# Fitting an antibody to the loops of ureidoglycolate hydrolase

This site on bacterial ureidoglycolate hydrolase poses a mixed chemical problem. It consists largely of loops, where hydrophobic side chains lie among charged groups and exposed backbone. A binder has to cover the oily surface while compensating polar groups for the water they lose.

Target sequence: MKLVVRSLEQEIFKPFGRVLEPWSQEIPEVTEPGAFDFFVLFKESATSWQVGYLEQKADAFCRLECHPNTPEVFVPLKGESVIVLANTPVQQGQITAFRLDKPVVLNCGVWHGVISLDGLSEILIVENSDVIDEYFDLEKPIDVSVLG

Starting antibody Fv: VH: EVQLQQSGPELVQPGASVKISCKTSGYDFAINTLHWVKQSHGKSLEWIGGILFGSGSTSYKQSFKDKATLTVDKSSSTAYMELNSLTSEDSAVYYCATIQTDYWGQGTLVTVSA VL: DILLTQSPAILSVSPGERVSFSCRASQSVDFYMHWFQQRINGSPRLLIEYISNLASGIPSRFSGSGSGTDFTLTINSVESEDIADYYCQQRTGRRATFGSGTKLEIK

Folding the sequences together gives this model.
Amino acid sequence: MKLVVRSLEQEIFKPFGRVLEPWSQEIPEVTEPGAFDFFVLFKESATSWQVGYLEQKADAFCRLECHPNTPEVFVPLKGESVIVLANTPVQQGQITAFRLDKPVVLNCGVWHGVISLDGLSEILIVENSDVIDEYFDLEKPIDVSVLG
Amino acid sequence: EVQLQQSGPELVQPGASVKISCKTSGYDFAINTLHWVKQSHGKSLEWIGGILFGSGSTSYKQSFKDKATLTVDKSSSTAYMELNSLTSEDSAVYYCATIQTDYWGQGTLVTVSA
Amino acid sequence: DILLTQSPAILSVSPGERVSFSCRASQSVDFYMHWFQQRINGSPRLLIEYISNLASGIPSRFSGSGSGTDFTLTINSVESEDIADYYCQQRTGRRATFGSGTKLEIK
């Protein structure tokens, strides 16, 4: 199976969440002409939240994870990464890959895995502090040999 | 057809530098690490370092940090390894490879005259 | 860095025999263990990835096993075309280490 690594474009990413950048026609929440435009890109109630710092060193992974009840924000800071995503049981090859070069938020229940292309990727994670993890073991590890 | 085509053999004097090229074609290597591997005559393979083709980010085996410099020219789809301050211990065949995808260059023989 | 020790250095067997190659890592390498074949005057080629997964085009007589620090490549019934050097390799991130190698000879 060969997975095409896609660019982060909202139209393609929409089944998995949101690319955290303003759309070309999006109206700012607050604007001060000549000074700034402020956009609210994602908004959700949470009792508590946390900010994590992911040092991703692996270039392969043997399982996917999901968070059934909470979204997860990935903010790439440094290094080159690919994020692999699925919405449904992954046994049938329903996996999509994106270059993780812009911030994203994943919907609840999206299966995901991350690889670093350059040995260390640094990603800020914003999520609920009461996150629940579920795992799916892959028959064979996913790495760049299956990406296109 | 996917190819990693390396530059030809080098005969050099001790103390000199040499720059080996590895031209890629037939595949988009942007997300691949291009590795360099040393093999002295009759001896095992020794990893030198790797460079992410798309970004130029590098990693080196500690013993080669002061010996080898890896670069990429994306416009020509070519990776380079420069070896400095050559001694007879540097005489070897040098391979470039995208090891995860199992593409290997043909090897470049470097001979440092004693 | 991780040290990979292969034993023995030379295996000499008759055609049709079962042969096993040993690779020991200086620390646990999880599933990041691979095997390569190098024929005389050739570049290396991948045989087994991630301990036990046969690479594309590799005959089913090749298999891999192991865990933690101890790994084995097996050829169930050696053929003359299998004359080569065999290397284990640990790879994670952009770093790699090759084992010392085992030469396979046919009697």

The structures and binding outcomes here are computational estimates, and none has been measured. Antibody residues carry H: (heavy chain) or L: (light chain) and are numbered sequentially along each chain; unprefixed residues belong to the target. Each design is made from, and compared with, the running best, initially the starting antibody.

## The light-chain loops and their heavy-chain neighbours

Design 1. What happens when L:Phe31Ala is combined with L:Arg94Lys?

Prediction: The design ranks far lower. L:Phe31, in CDR-L1, normally lies against Phe61, Cys62 and Pro141, while L:Arg94, in CDR-L3, hydrogen-bonds to the Asp118 backbone. The variant has no reliable modelled placement. Losing the ring plausibly leaves a hydrophobic patch uncovered, though either swap could be responsible.

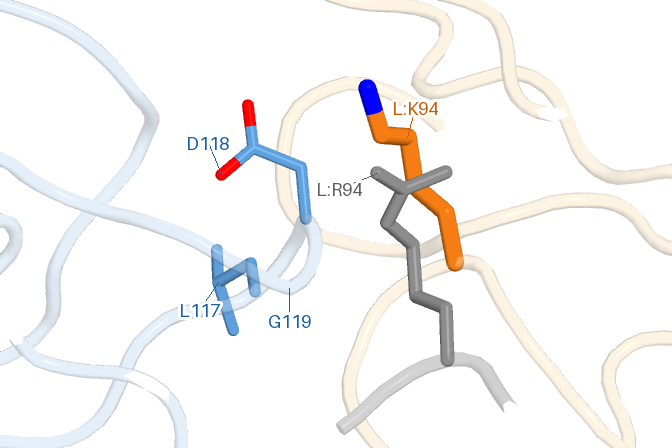
L:Arg94Lys beside Leu117, Asp118 and Gly119, with the old side chain gray, the new one orange and target residues blue. The close-ups each come from a single predicted structure, whose polar contacts are dashed; the description keeps to bonds found in a majority of the models.

Design 2. How does L:Tyr32Phe fare alone?

Prediction: The modelled interface improves, and this becomes the running best. Removing the hydroxyl in CDR-L1 costs a hydrogen bond to the Ala60 backbone, and the ring only grazes Ala58, Asp59 and Ala60. H:Leu52 also loses contact with Glu80. These contacts do not explain the gain, but the hydrogen bond appears dispensable.

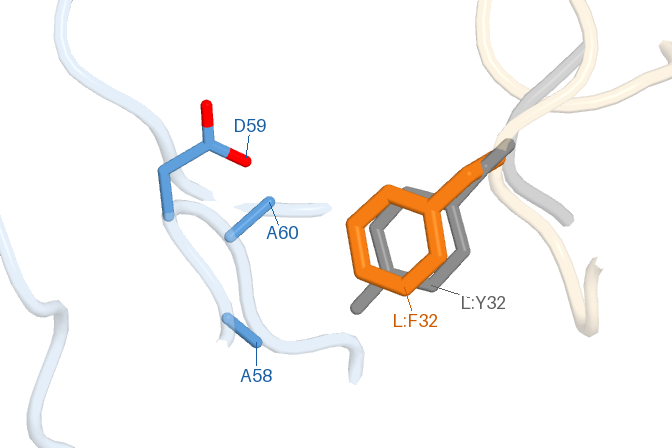
L:Tyr32Phe with Ala58, Asp59 and Ala60.

Design 3. What follows from H:Leu52Phe, H:Gln100Asn and L:Thr92Ile?

Prediction: The trio is predicted to boost binding and is carried forward. In CDR-H2, H:Phe52 reaches Glu80 while keeping Leu117 and Asp118. L:Ile92 rests against Ala58, which threonine only brushed. The shorter H:Asn100, in CDR-H3, stays against Val144 but gives up a hydrogen bond to Asp59. Added packing may outweigh that loss.

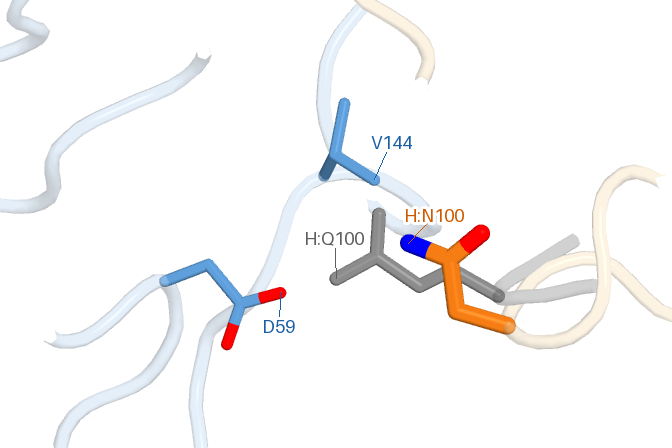
H:Gln100Asn with Asp59 and Val144.

Design 4. Where do H:Tyr27Phe, L:Phe31Thr, L:Phe32Tyr and L:Asn53Val leave the design?

Prediction: It ranks much lower, with no dependable binding arrangement. H:Tyr27 was only skimming Val144 and Leu147, and L:Asn53 lay against Lys140. The design also reverses the favorable swap at L:32 and puts a small threonine where a ring spanned Ala60, Phe61, Cys62 and Pro141. Both are plausible costs, though neither is isolated.

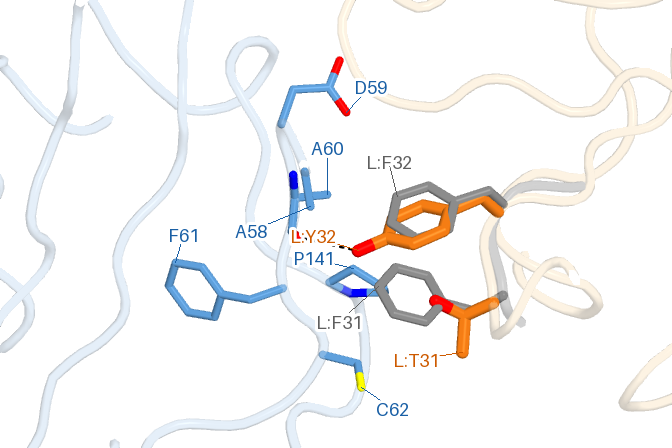
L:Phe31Thr and L:Phe32Tyr with the Ala58–Cys62 stretch and Pro141.

Design 5. What is the effect of H:Ile31His, L:Phe31Arg, L:Phe32Ser and L:Glu49Asp?

Prediction: The modelled interface deteriorates sharply, leaving the antibody's position uncertain. Polar side chains replace both CDR-L1 rings and the CDR-H1 isoleucine that covered Leu117, Val144 and Leu147. The framework residue L:Glu49 formed a salt bridge with Lys140, which a shorter aspartate might struggle to reach.

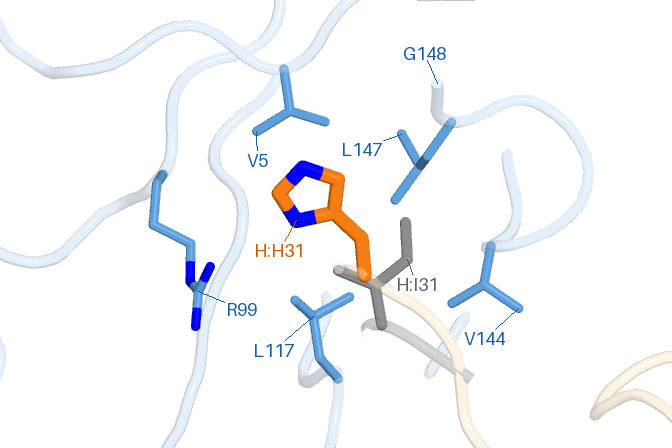
H:Ile31His among Val5, Leu117, Val144 and Leu147.

Design 6. How do H:Asn32Asp, H:Phe52His and L:Phe32Leu perform together?

Prediction: They are expected to hurt badly, and no trustworthy complex emerges. H:Asn32 and L:Phe32 had only glancing contacts, whereas H:Phe52 sat against Glu80, Leu117 and Asp118. Histidine may cover the leucine less well, and an added negative charge may suit this acid-rich site poorly.

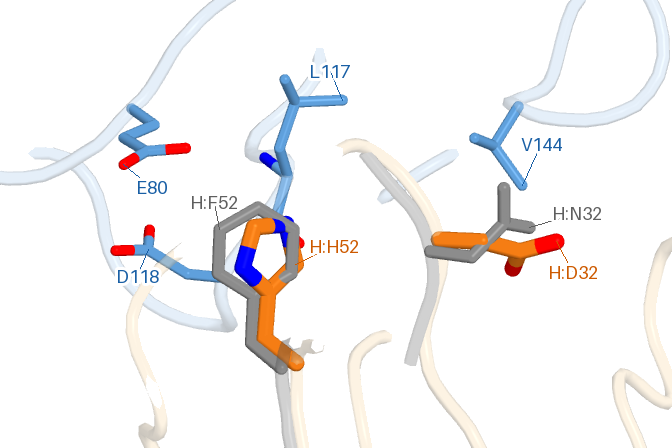
H:Phe52His and H:Asn32Asp with Glu80, Leu117, Asp118 and Val144.

## CDR-H2 and CDR-L2 around the acidic residues

Design 7. What does H:Ser55Gly do?

Prediction: The ranking is essentially unchanged, so the running best stands. Serine only brushes Asp118, and glycine makes no lasting target contact. This CDR-H2 side chain seems to contribute little.

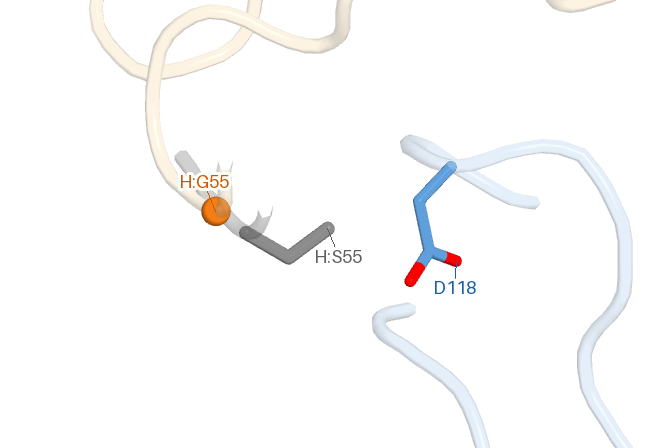
H:Ser55Gly near Asp118.

Design 8. What comes of pairing L:Phe32Leu with L:Tyr50Pro?

Prediction: The pair is predicted to diminish binding greatly, and the complex cannot be modelled with confidence. L:Tyr50, in CDR-L2, lay against Ala60, Pro141 and Asp143 and hydrogen-bonded to that aspartate. Proline offers neither the aromatic face nor the donor and may distort the loop. The leucine's share is unknown.

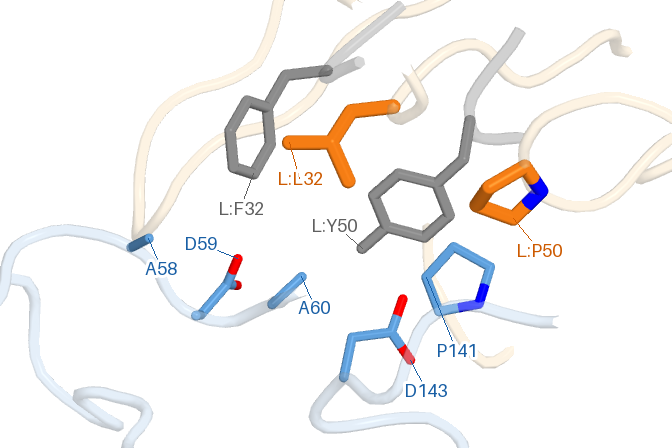
L:Tyr50Pro and L:Phe32Leu with Ala58, Ala60, Pro141 and Asp143.

Design 9. How does the interface respond to H:Thr33Asn, L:Phe32Tyr and L:Gly93Val?

Prediction: The design ranks lower. The backbone hydrogen bond from L:Gly93 to Asp59 disappears, and valine merely grazes Lys57; its branched side chain may not suit this loop. H:Asn33 and L:Tyr32 make only faint contacts. CDR-H1 gains a salt bridge from H:Asp28 to Lys2 and packing from H:Phe29 against Val5 and Leu117. However, H:Ile31 loses Leu117 and Val144, and L:Phe31 loses Ala60.

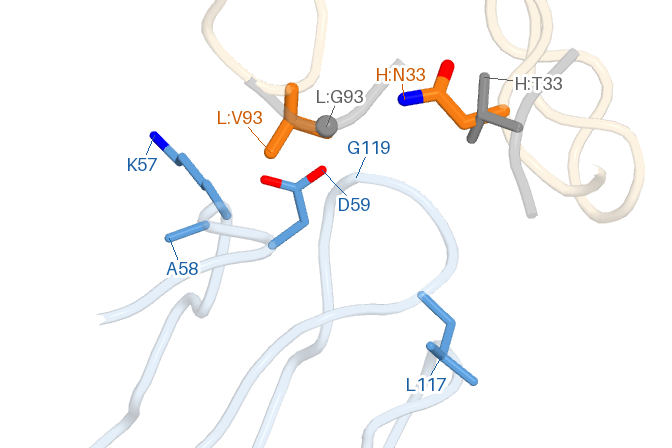
L:Gly93Val and H:Thr33Asn with Lys57, Asp59 and Leu117.

Design 10. What about H:Ser55Met?

Prediction: The modelled interface holds roughly level, and the swap is not kept. Methionine reaches far enough to lie against Glu80, where serine just skimmed Asp118. Together with the glycine result, this suggests a tolerant position where extra contact earns little.

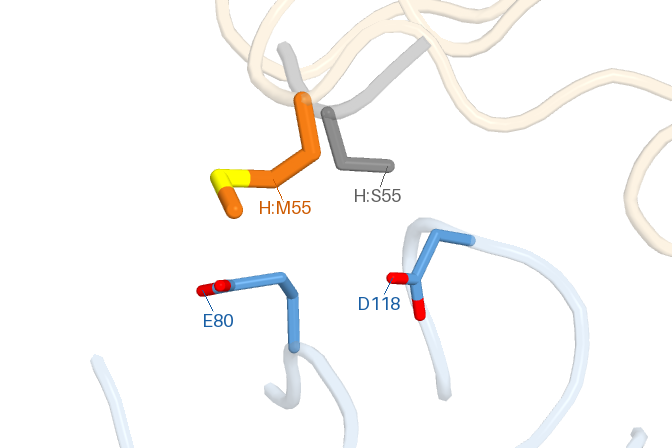
H:Ser55Met with Glu80 and Asp118.

Design 11. What results from H:Ser57Asn, L:Phe32Leu and L:Tyr50His?

Prediction: The combination is expected to hurt. Asp118 gains hydrogen bonds from H:Asn57 and H:Ser55 and a salt bridge from L:Arg94. L:His50 keeps Pro141 and the hydrogen bond to Asp143, but loses Ala60, which L:Leu32 hardly reaches. L:Glu49 parts from Lys140, and L:Ile92 from Ala58. The gains at Asp118 apparently cannot offset these light-chain losses.

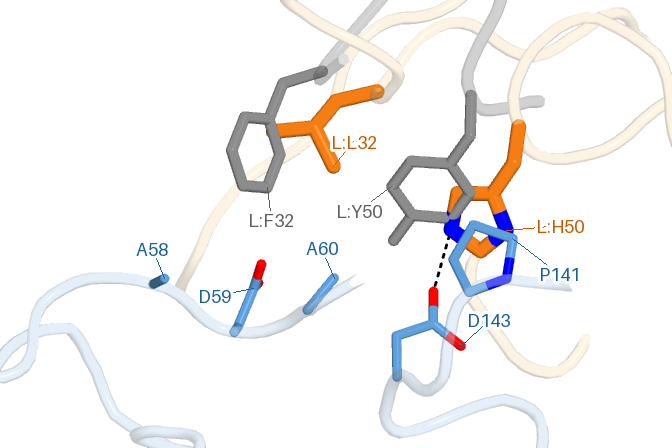
L:Tyr50His and L:Phe32Leu with Ala58, Ala60, Pro141 and Asp143.

## The Asp59–Cys62 loop and the Asp118 region

Design 12. How do H:Phe52Leu and L:Phe31Asn compare with the running best?

Prediction: They rank far lower, without a convincing placement on the target. Leucine at H:52 supported a modelled complex in the starting antibody, so suspicion falls mainly on L:Asn31. A small polar amide seems a poor substitute for a ring against Phe61, Cys62 and Pro141.

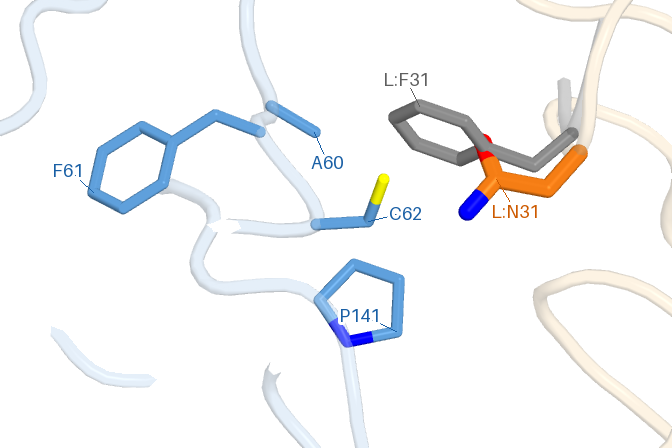
L:Phe31Asn, overlaid on the earlier design's pose, with Ala60, Phe61, Cys62 and Pro141.

Design 13. What happens with L:Phe31Glu and L:Tyr50His?

Prediction: The modelled interface deteriorates severely, and its geometry becomes uncertain. Both original rings met Ala60 and Pro141. Histidine at L:50 allowed a defined complex in design 11, making glutamate the likelier problem: it would bring a charge onto a hydrophobic patch.

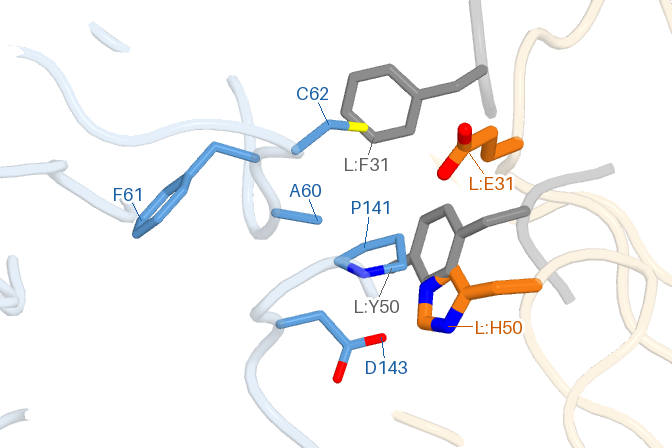
L:Tyr50His and L:Phe31Glu with Ala60, Phe61, Cys62, Pro141 and Asp143.

Design 14. What do L:Ile92Asn and L:Arg94Leu do in CDR-L3?

Prediction: They are expected to help, giving a new running best. L:Asn92 trades packing against Ala58 for a hydrogen bond to the Asp59 backbone. L:Leu94 remains against Asp118 without arginine's backbone hydrogen bond. L:Phe32 settles onto Ala58 and Ala60, although H:Ile31 loses Val144. A closer fit along the Ala58–Ala60 stretch may explain the gain.

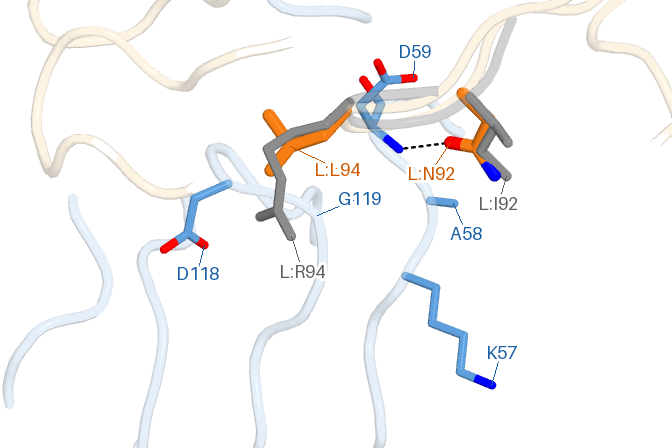
L:Ile92Asn and L:Arg94Leu with Ala58, Asp59 and Asp118.

Design 15. How does the set H:Phe52Trp, H:Asn100Ile, L:Phe31Leu and L:Phe32His fare?

Prediction: It ranks much lower. Tryptophan meets the same residues as phenylalanine did, and H:Ile100 firms up contact with Val144. However, L:Leu31 keeps Phe61 and Cys62 while losing Ala60 and Pro141, and L:His32 only skims its loop. L:Glu49 also stops packing against Lys140. Hydrophobicity alone may be insufficient at L:31, where the ring's breadth seems to matter.

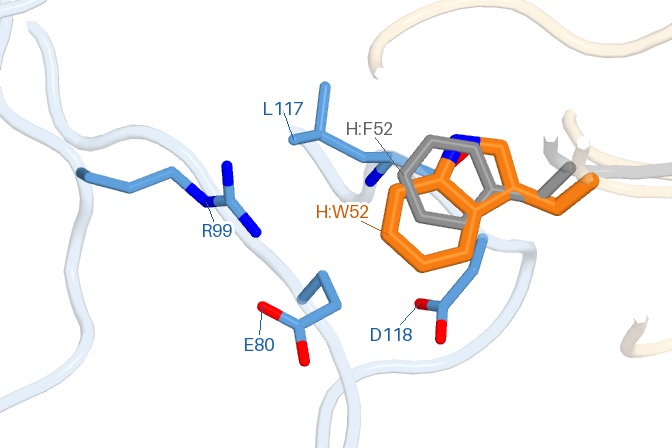
H:Phe52Trp with Glu80, Leu117 and Asp118.

Design 16. What follows from H:Ile31Leu, H:Thr33Asn, H:Ser57Arg and L:Asn53Phe?

Prediction: The design ranks higher and becomes the running best. Where serine only brushed Asp118, H:Arg57 forms a salt bridge and hydrogen-bonds to the Asp118 and Leu120 backbones. L:Phe53 turns glancing contact into packing along Glu139, Lys140 and Pro141. H:Leu31 exchanges Leu117 and Leu147 for Val5, H:Asn33 remains marginal, and L:Phe32 loses Ala58. The arginine and new ring are plausible contributors, but neither is tested alone.

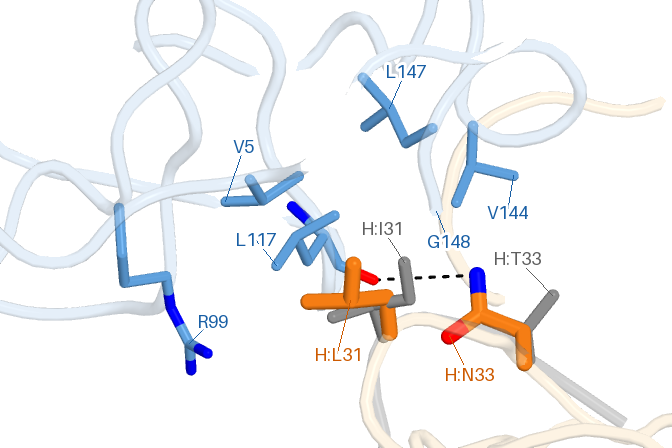
H:Ile31Leu and H:Thr33Asn with Val5, Leu117, Val144 and Leu147.

## What this target wants from a binder

The overall best is design 16, which builds on designs 2, 3 and 14. It ranks far above the starting antibody, and its interface is modelled with confidence.

Its sequences: VH: EVQLQQSGPELVQPGASVKISCKTSGYDFALNNLHWVKQSHGKSLEWIGGIFFGSGRTSYKQSFKDKATLTVDKSSSTAYMELNSLTSEDSAVYYCATINTDYWGQGTLVTVSA VL: DILLTQSPAILSVSPGERVSFSCRASQSVDFFMHWFQQRINGSPRLLIEYISFLASGIPSRFSGSGSGTDFTLTINSVESEDIADYYCQQRNGLRATFGSGTKLEIK

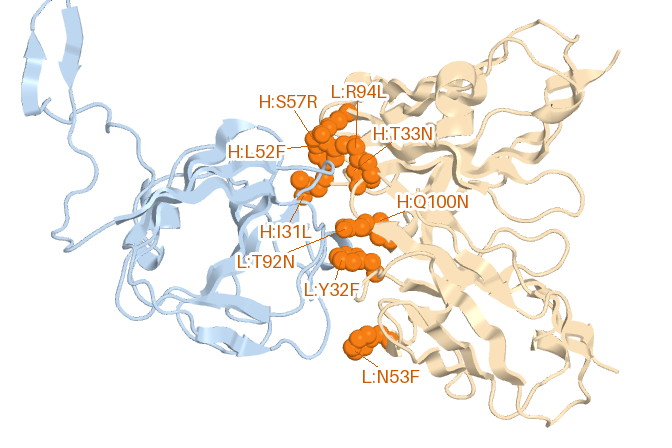
The whole final complex, with the target pale blue, the binder pale orange and side chains that differ from the start as orange spheres.

The predictions favor an aromatic light-chain surface. L:Phe31 covers Ala60, Phe61, Cys62 and Pro141; L:Tyr50 combines packing with a hydrogen bond to Asp143; and L:Phe53 lies along Glu139–Pro141. Phenylalanine is preferred to tyrosine at L:32, the only gain traced to a single swap.

Around these rings, the favored design matches polar groups to specific partners: L:Glu49 to Lys140 (despite the nearby like charge of Asp143), L:Asn92 and the L:Gly93 backbone to Asp59, and H:Arg57 to Asp118 and the adjacent backbone. H:Phe52 and L:Leu94 pack around Asp118, with further contact from H:Leu31 at Val5 and H:Thr101 at Ser145. H:55 accepts serine, glycine or methionine about equally.

The predictions argue most consistently against replacing L:Phe31: every design that does so ranks far lower, though always with other swaps present. With the same caveat, they discourage proline or histidine at L:50, leucine or polar residues at L:32, and valine at L:93.